# Minibinder variants against Msil_0293

A loop tryptophan, with an arginine and a second tryptophan just before it, marked the site on the UPF0102 protein Msil_0293 from Methylocella silvestris. Nearby ran a helical stretch bearing leucines and basic residues. All structures and binding outcomes here were computed, not measured.

Target sequence: MRDADDRRAALWQGRMAERAAILALRLKRYAILERGYRIHGGEIDIIARRGDTIAFVEVKARPTMDGALQSITPQKRRRICRAARVWLASHPYAAAMTLRGDAVFVAPWRWPHHVAAAVELDFG

Starting binder sequence: SPNLKKLSEAELQKEAQKFMKKLFGPKAAEPDNPNFKAFFKDFKEAVARGMTYDEIKALVLEDLQ

The predicted pose of the binder on its target:
Amino acid sequence: MRDADDRRAALWQGRMAERAAILALRLKRYAILERGYRIHGGEIDIIARRGDTIAFVEVKARPTMDGALQSITPQKRRRICRAARVWLASHPYAAAMTLRGDAVFVAPWRWPHHVAAAVELDFG
Amino acid sequence: SPNLKKLSEAELQKEAQKFMKKLFGPKAAEPDNPNFKAFFKDFKEAVARGMTYDEIKALVLEDLQ
């Protein structure tokens, strides 16, 4: 039987950060609508929904959970907003919903830390 | 499967410890571990929102694959 510690270490590196973030969001009852959503000039790691809220989620991998959480850079915010506009244009039902920019911080061997409204969305 | 909505906080903590052990090993389930405290906060919110034991178990098992 594979050691749970070995499997956990492999899951928390690189693209495994996205998998960890998805587990935490699903535990909070978010439905995952998109993973790795990319358009020219923008990207969003996870697009998720819970009730009347659409969350555009940036996954931030860190070496530890110690210390201050990094802010999302203005450049990254612009790329998230650009991708969100394109996604919203193809999902008209979302226009009446609450739109929120979130971050999920992930570190090896740590439960992900979800921060609602960590990214200011500016659609115009 | 236990009915999580009927459990006391102490009983919920014991159930959360079982899941935390599966995800991160036995030391991660110690109540004073900040990692467990973070998980337990989300676990309690999941139960308050109506997530069942079987739903949580399915999520954890899917991740372990």
């Amino acid at each position: 039987m594979r050691d749970a510690d070995d499997r956990r270490a492999a899951l928390w590196q690189g693209r495994m950060a996205e998998r960890a973030a998805i587990l935490a969001l699903r535990l909070k009852r978010y439905a995952i609508l998109e993973r790795g959503y990319r358009i020219h000039g923008g990207e969003i790691d996870i697009i998720a929904r819970r009730g009347d809220t659409i969350a555009f989620v940036e996954v931030k991998a860190r070496p530890t959970m110690d210390g201050a959480l990094q802010s999302i850079t203005p450049q990254k915010r612009r790329r998230i907003c650009r991708a969100a506009r394109v996604w919203l244009a193809s999902h008209p039902y979302a226009a009446a919903m609450t739109l929120r920019g979130d971050a999920v911080f992930v570190a090896p061997w740590r439960w992900p830390h979800h921060v609602a409204a960590a990214v200011e969305l500016d659609f115009g | 499967s236990p009915n999580l909505k009927k459990l006391s906080e102490a009983e919920l903590q014991k159930e959360a410890q079982k899941f935390m052990k599966k995800l991160f090993g036995p030391k991660a389930a110690e109540p004073d571990n900040p990692n467990f405290k973070a998980f337990f906060k989300d676990f309690k919110e999941a139960v308050a929102r109506g997530m069942t034991y079987d739903e949580i178990k399915a999520l954890v098992l899917e991740d372990l694959q």

The 65-residue binder met the site with three helices. Its Phe24 (helix 1) and Asn35, Phe39 and Asp42 (helix 2) gathered around target Trp111, while helix 3 faced target Arg19, Leu23, Arg26 and Leu27. Each mutant was made from, and compared with, the incumbent, meaning the best design up to that point.

## 1. D42E and R49D

When D42E and R49D were introduced into the starting design, predicted binding was greatly weakened, and neither was kept. On binder helix 2, Glu42 retained the hydrogen bond to target Trp111 but lost the salt bridge to Lys28, perhaps because the longer side chain misplaced its charge. Binder Arg49 had touched target Arg29 and Arg50, whereas Asp49 found no steady partner. Either mutation could have caused the loss.

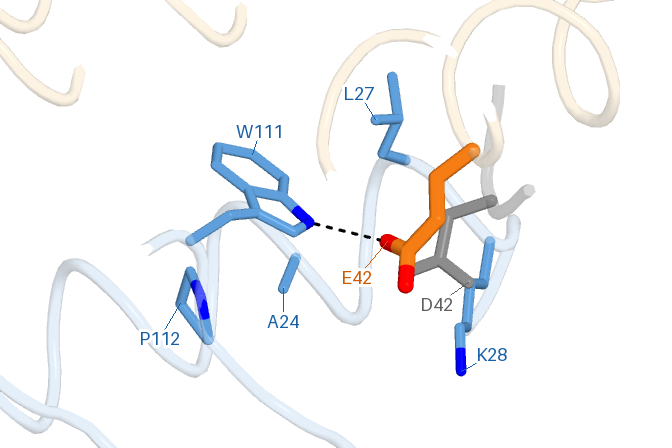
D42E, with the old side chain gray, the new one orange, and target residues including Leu27, Lys28 and Trp111 blue. The close-ups each come from a single predicted structure, whose polar contacts are dashed; some don't hold up in repeat predictions, and the text doesn't count them.

## 2. D63L

D63L was predicted to benefit binding, and the mutant became the incumbent. On binder helix 3, Leu63 preserved the aspartate's backbone hydrogen bond to target Arg19 and its contact with target Leu23, and added packing against Leu11 and Arg19. A nonpolar side chain apparently suited this patch of leucines and arginine methylenes better than a carboxylate. Elsewhere, binder Glu45 gained a salt bridge to target Arg50.

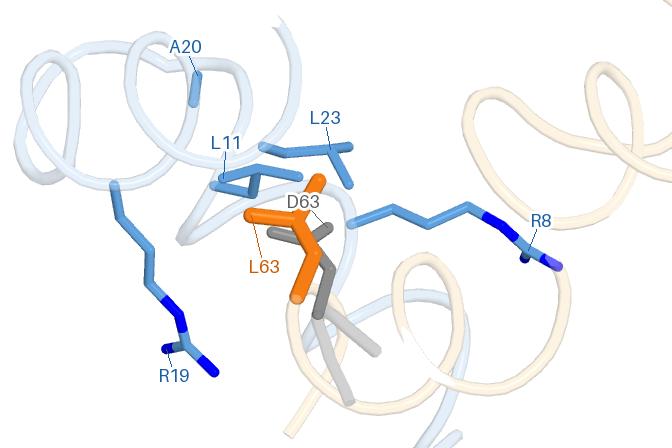
D63L beside target Arg8, Leu11, Arg19, Ala20 and Leu23.

## 3. F39M and L63D

Here F39M and L63D were examined. Modelled binding was sharply diminished, and the incumbent stayed. Binder Met39 lay against target Trp111, as the phenylalanine had, while Asp63 gave up the packing on target Leu11 and Arg19. Undoing the previous gain probably explained part of the drop, and replacing a rigid ring with a flexible chain may have added to it.

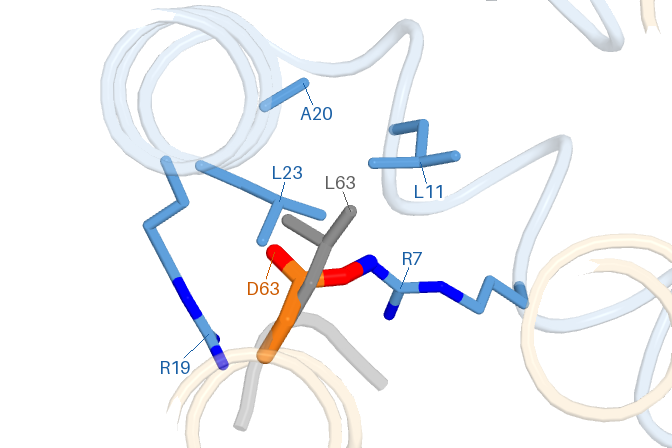
L63D among target Arg7, Leu11, Arg19, Ala20 and Leu23.

## 4. R49E and M51P

When R49E and M51P entered the incumbent, computed binding was much weaker, so both were dropped. Binder Arg49 had rested on target Arg29 and Arg50, and the binder's loop residue Met51 on target Leu27 and Arg29. Glu49 only grazed target Lys28, and Pro51 scarcely reached the methionine's partners. The whole binder shifted, and its Phe24 left target Arg110 and Trp111. Proline may have constrained the loop, but its effect was not isolated.

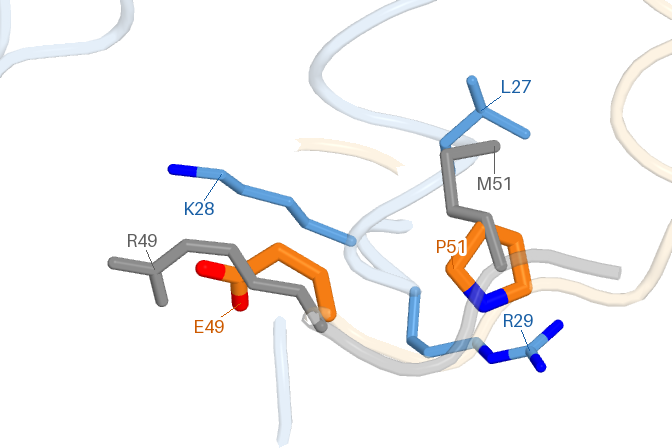
R49E and M51P near target Leu27, Lys28 and Arg29, with the old binder laid onto the new pose.

## 5. N35S and R49D

N35S with R49D was predicted to be beneficial, and both were carried forward. Binder Ser35 kept a hydrogen bond to the backbone of target Trp111 and still lay against Arg110, though the asparagine's hydrogen bonds to Trp109 and Arg110 disappeared. Binder Asp49 formed a salt bridge with target Arg29 and removed a positive charge from beside target Arg50.

The better charge match was a plausible cause, although neither mutation was tested alone. R49D had also appeared in mutant 1, without this bridge, so its value may have depended on the surrounding residues.

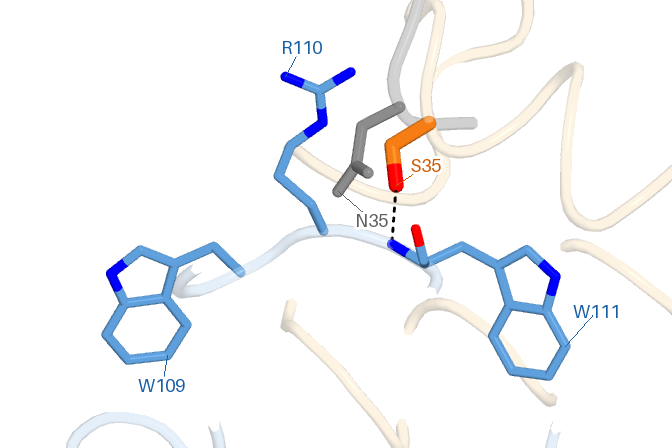
N35S beside target Trp109, Arg110 and Trp111.

## 6. A38G and F39V

This mutant combined A38G and F39V. Predicted binding fell steeply, and the pair was discarded. Binder Ala38 had brushed target Trp111, and Phe39 had spanned target Leu27 and Trp111. The mutant could not be placed reliably, so its contacts were unknown. Glycine and valine both favor helices less than the residues they replaced, and both offer less surface for packing.

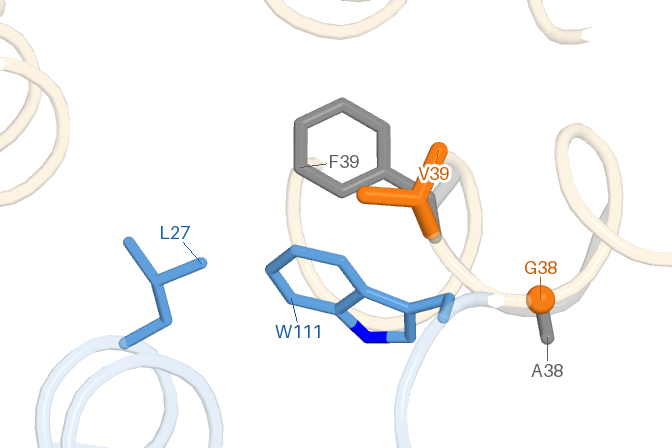
A38G and F39V with target Leu27 and Trp111.

## 7. L63D and Q65T

When L63D and Q65T were introduced, modelled binding was weakened, and the incumbent stood. Binder Asp63 made a salt bridge to target Arg19 but surrendered the leucine's packing on target Leu11, Arg19, Ala20 and Leu23. At the binder's C-terminus, Thr65 lost the backbone hydrogen bond to target Arg7. The new charge pair apparently did not repay these losses, in keeping with the preference for leucine in mutant 2.

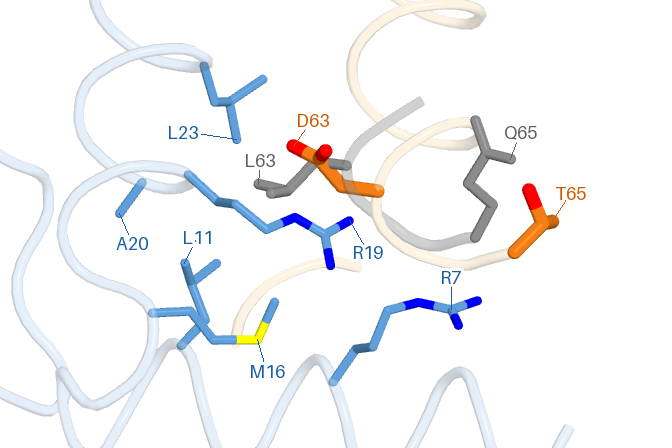
L63D and Q65T with target Arg7, Leu11, Met16, Arg19, Ala20 and Leu23.

## 8. G25E

G25E was predicted to be detrimental and was not retained. Gly25, in the loop after binder helix 1, had only skimmed target Arg8. Glutamate reached target Trp109, while binder Phe24 exchanged target Leu11 for Trp12 and the nearby backbone gained hydrogen bonds. These contacts did not explain the decline; the loop may have needed the conformational freedom of glycine.

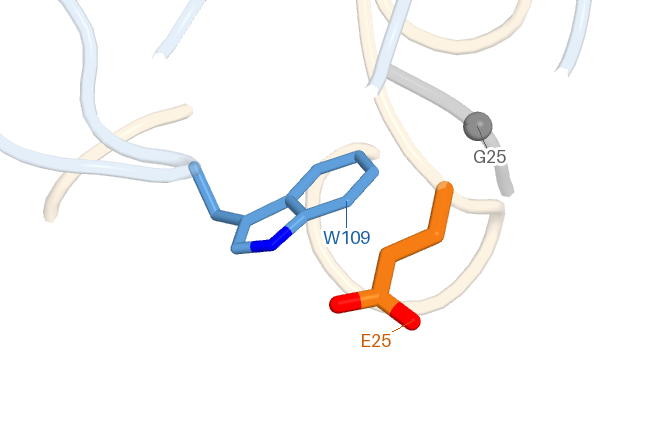
G25E next to target Trp109.

## 9. F43Y and L64D

Here F43Y and L64D were tested. Computed binding was greatly diminished, and neither was adopted. On binder helix 2, Tyr43 stayed at the fringe of target Leu27, like the phenylalanine. On helix 3, Asp64 made a salt bridge to target Arg7 in place of the leucine's packing and backbone hydrogen bond. Binder Leu63 also lost its backbone hydrogen bond to target Arg19. Added polarity at either position may have disturbed the binder's own packing.

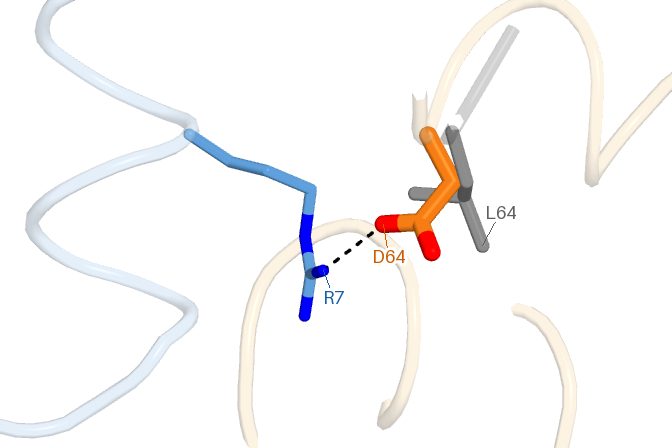
L64D next to target Arg7.

## 10. K22E

When K22E was introduced, predicted binding was essentially unchanged, and the incumbent remained. Lys22 on binder helix 1 had made only glancing contact with target Arg8, and glutamate made no lasting contact. The side chain seemed too peripheral for a charge reversal to matter.

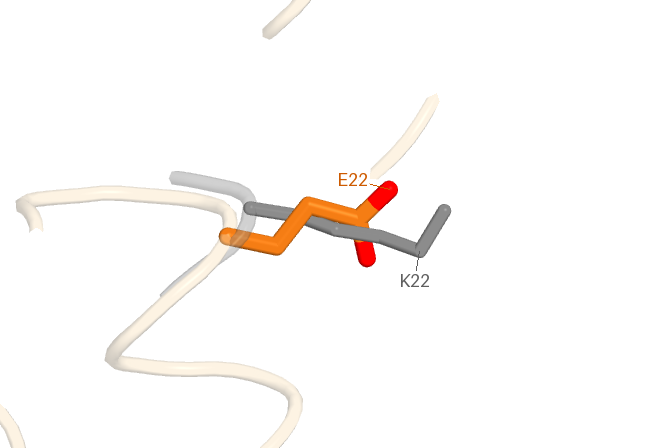
K22E, with no target residue close enough to be drawn.

## 11. A38M

A38M was predicted to be neutral and was not carried forward. Binder Ala38 had hardly reached target Trp111, whereas the longer methionine extended to target His113. Meanwhile, binder Leu23 lost contact with target Leu23. There was evidently room for a larger side chain, but it brought no net advantage.

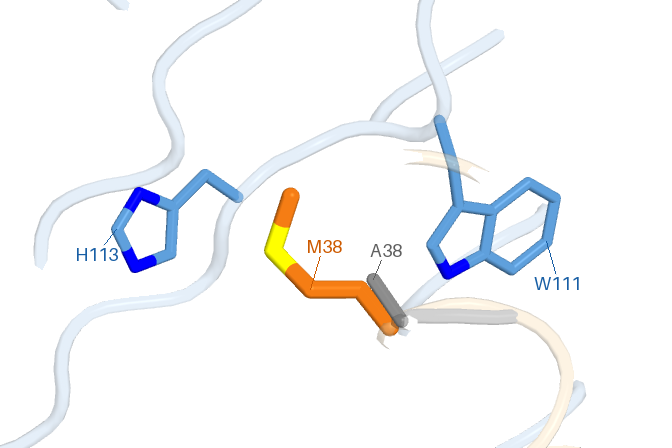
A38M beside target Trp111 and His113.

## 12. P34I and V60Y

This mutant paired P34I with V60Y. Modelled binding dropped sharply, and the incumbent was kept. Both before and after, binder position 34 only grazed target Arg110, and position 60 only grazed target Leu23. Binder Leu23 and Phe24 lost their contacts with target Leu23 and Leu11, respectively. These changes hardly accounted for so large a drop, which may have reflected strain within the binder.

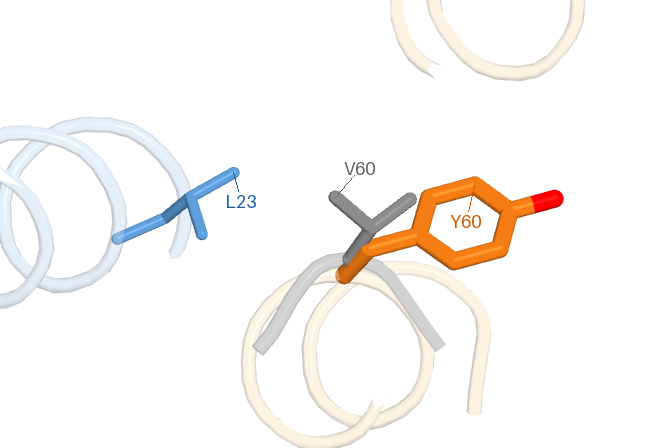
V60Y next to target Leu23.

## 13. A46W

When A46W was placed in the incumbent, predicted binding was severely weakened, so alanine stayed. Ala46 on binder helix 2 had sat directly against target Leu27, and the tryptophan mutant gave no dependable bound arrangement. An indole ring was probably too large for a space that had fitted a methyl group.

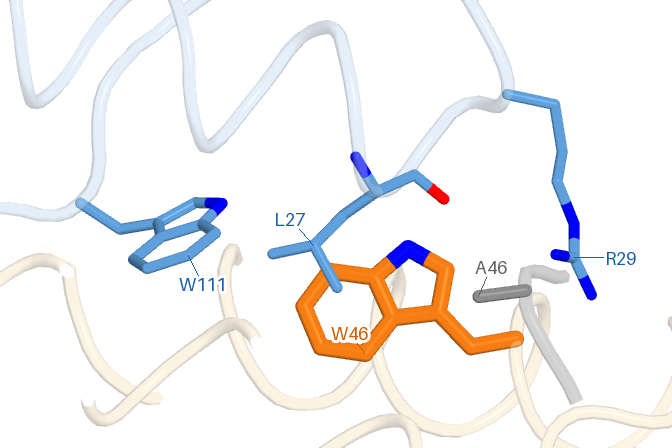
A46W with target Leu27, Arg29 and Trp111.

## 14. S35E and A46D

S35E with A46D was predicted to be highly detrimental, and both were set aside. Binder Ser35 had hydrogen-bonded to the backbone of target Trp111, and Ala46 had touched target Leu27. The mutant's position on the target was too uncertain to assign contacts. Burying a carboxylate against leucine would be costly, and glutamate may have been too long to replace the serine, but the two effects could not be separated.

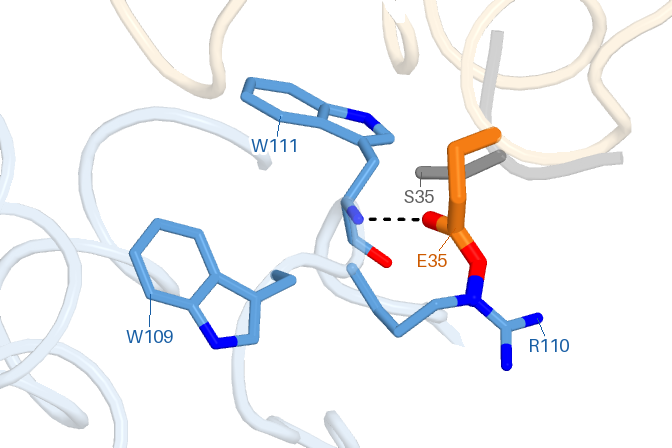
S35E with target Trp109, Arg110 and Trp111.

## 15. K22Q

Here K22Q was examined. Computed binding was largely unaffected, and lysine was retained. Binder Gln22 lost the faint contact with target Arg8 and found no stable replacement. Positive, negative and neutral side chains had now performed alike, suggesting that this position contributed little.

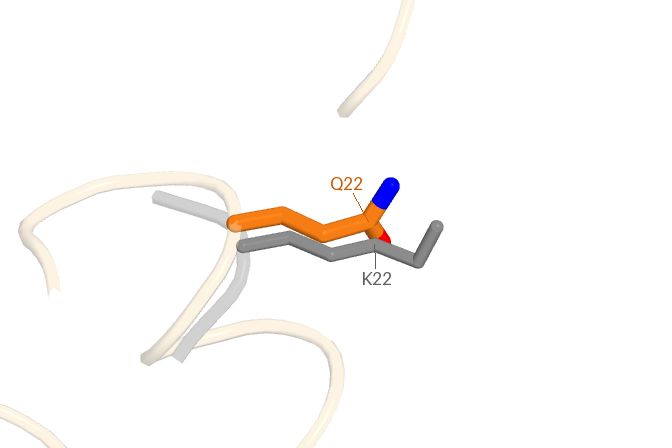
K22Q, with no target residue near enough to be shown.

## 16. L59F and L63F

When L59F and L63F were introduced, predicted binding improved, and the mutant became the incumbent. On binder helix 3, Phe59 stayed against target Arg26 but lost the leucine's contacts with target Leu23 and Leu27. Binder Phe63 exchanged target Leu11 for Met16, keeping the packing on Arg19, Ala20 and Leu23 and the backbone hydrogen bond to Arg19. Flat rings may have covered the methionine and arginine side chains better, though the gain could be credited only to the pair.

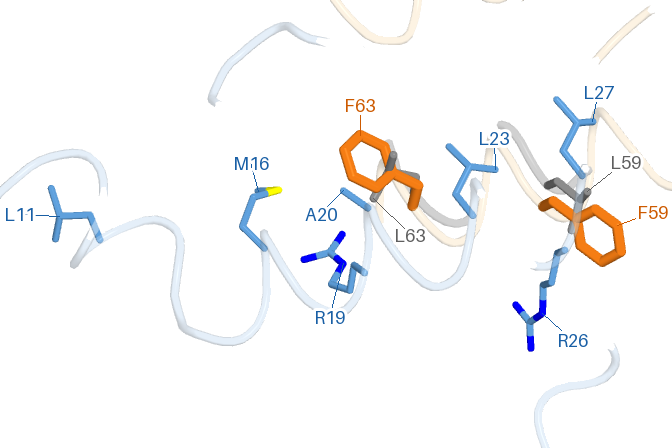
L59F and L63F along target Leu11, Met16, Arg19, Ala20, Leu23, Arg26 and Leu27.

## 17. F39V

F39V was predicted to be strongly detrimental, and phenylalanine was kept. Binder Val39 still touched target Trp111 but no longer reached Leu27, and binder Ser35 lost its packing on target Arg110. The large ring probably served to link the target's helix and tryptophan loop. This single mutation also suggested that F39V could have explained much of the loss in mutant 6.

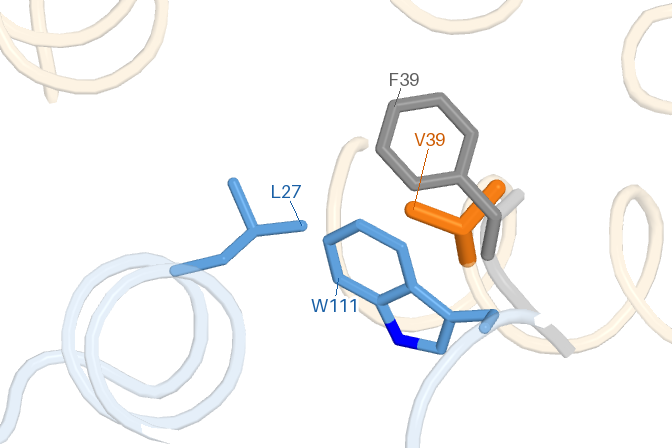
F39V beside target Leu27 and Trp111.

## 18. L23M and E45R

Here L23M and E45R were tested. Modelled binding stayed about the same, and the incumbent was unchanged. On binder helix 1, Met23 leaned on target Trp111, whereas the leucine had met target Leu23. On binder helix 2, Glu45 had just brushed target Arg29, and Arg45 had no consistent partner. One nonpolar contact seemed to have substituted for another.

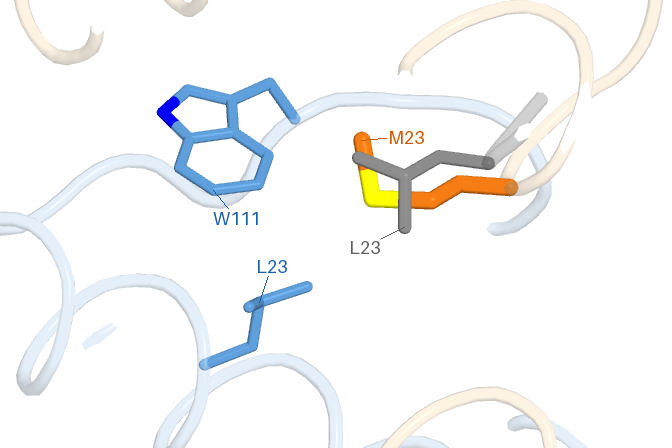
Binder mutation L23M beside target Leu23 and Trp111.

## The best design

Mutant 16 was the best overall and was predicted to bind far better than the start, with a confidently modelled interface. It carried N35S, R49D, L59F and D63F, the last reached by way of leucine.

Final binder sequence: SPNLKKLSEAELQKEAQKFMKKLFGPKAAEPDNPSFKAFFKDFKEAVADGMTYDEIKAFVLEFLQ

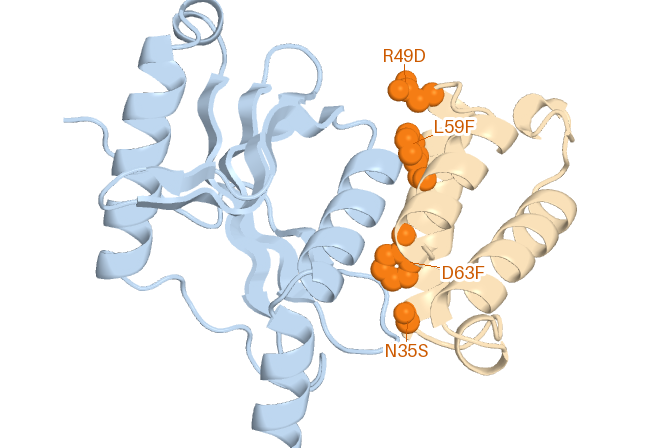
The whole final complex, with the target pale blue, the binder pale orange, and side chains that differ from the start as orange spheres.

## What the target wanted from a binder

The predictions favored nonpolar packing around target Trp111 and Leu27. Binder Phe24 covered the tryptophan loop, Phe39 spanned Trp111 and Leu27, and Ala46, Met51 and Ile56 surrounded Leu27. Position 39 did best with an aromatic ring, and position 46 with a small nonpolar side chain. Along the target's helix, binder position 63 favored a hydrophobic residue, and the best design had phenylalanine at both 59 and 63.

The favored polar residues were binder Ser35 and Asp42, both hydrogen-bonded to target Trp111, and binder Asp49 and Glu62, paired with target Arg29 and Arg26, respectively. Ser35 and Asp49 were supported only as a pair, and the changes tried singly at binder positions 22 and 38 offered nothing.

The predictions argued most directly against valine at binder position 39, tryptophan at 46, glutamate in place of Gly25, and aspartate at 63. Less certainly, because they came in double mutants, they also discouraged D42E, A46D, M51P, V60Y and L64D. Despite the target's many arginines, designs that gave up hydrophobic packing for a salt bridge were predicted to bind less well.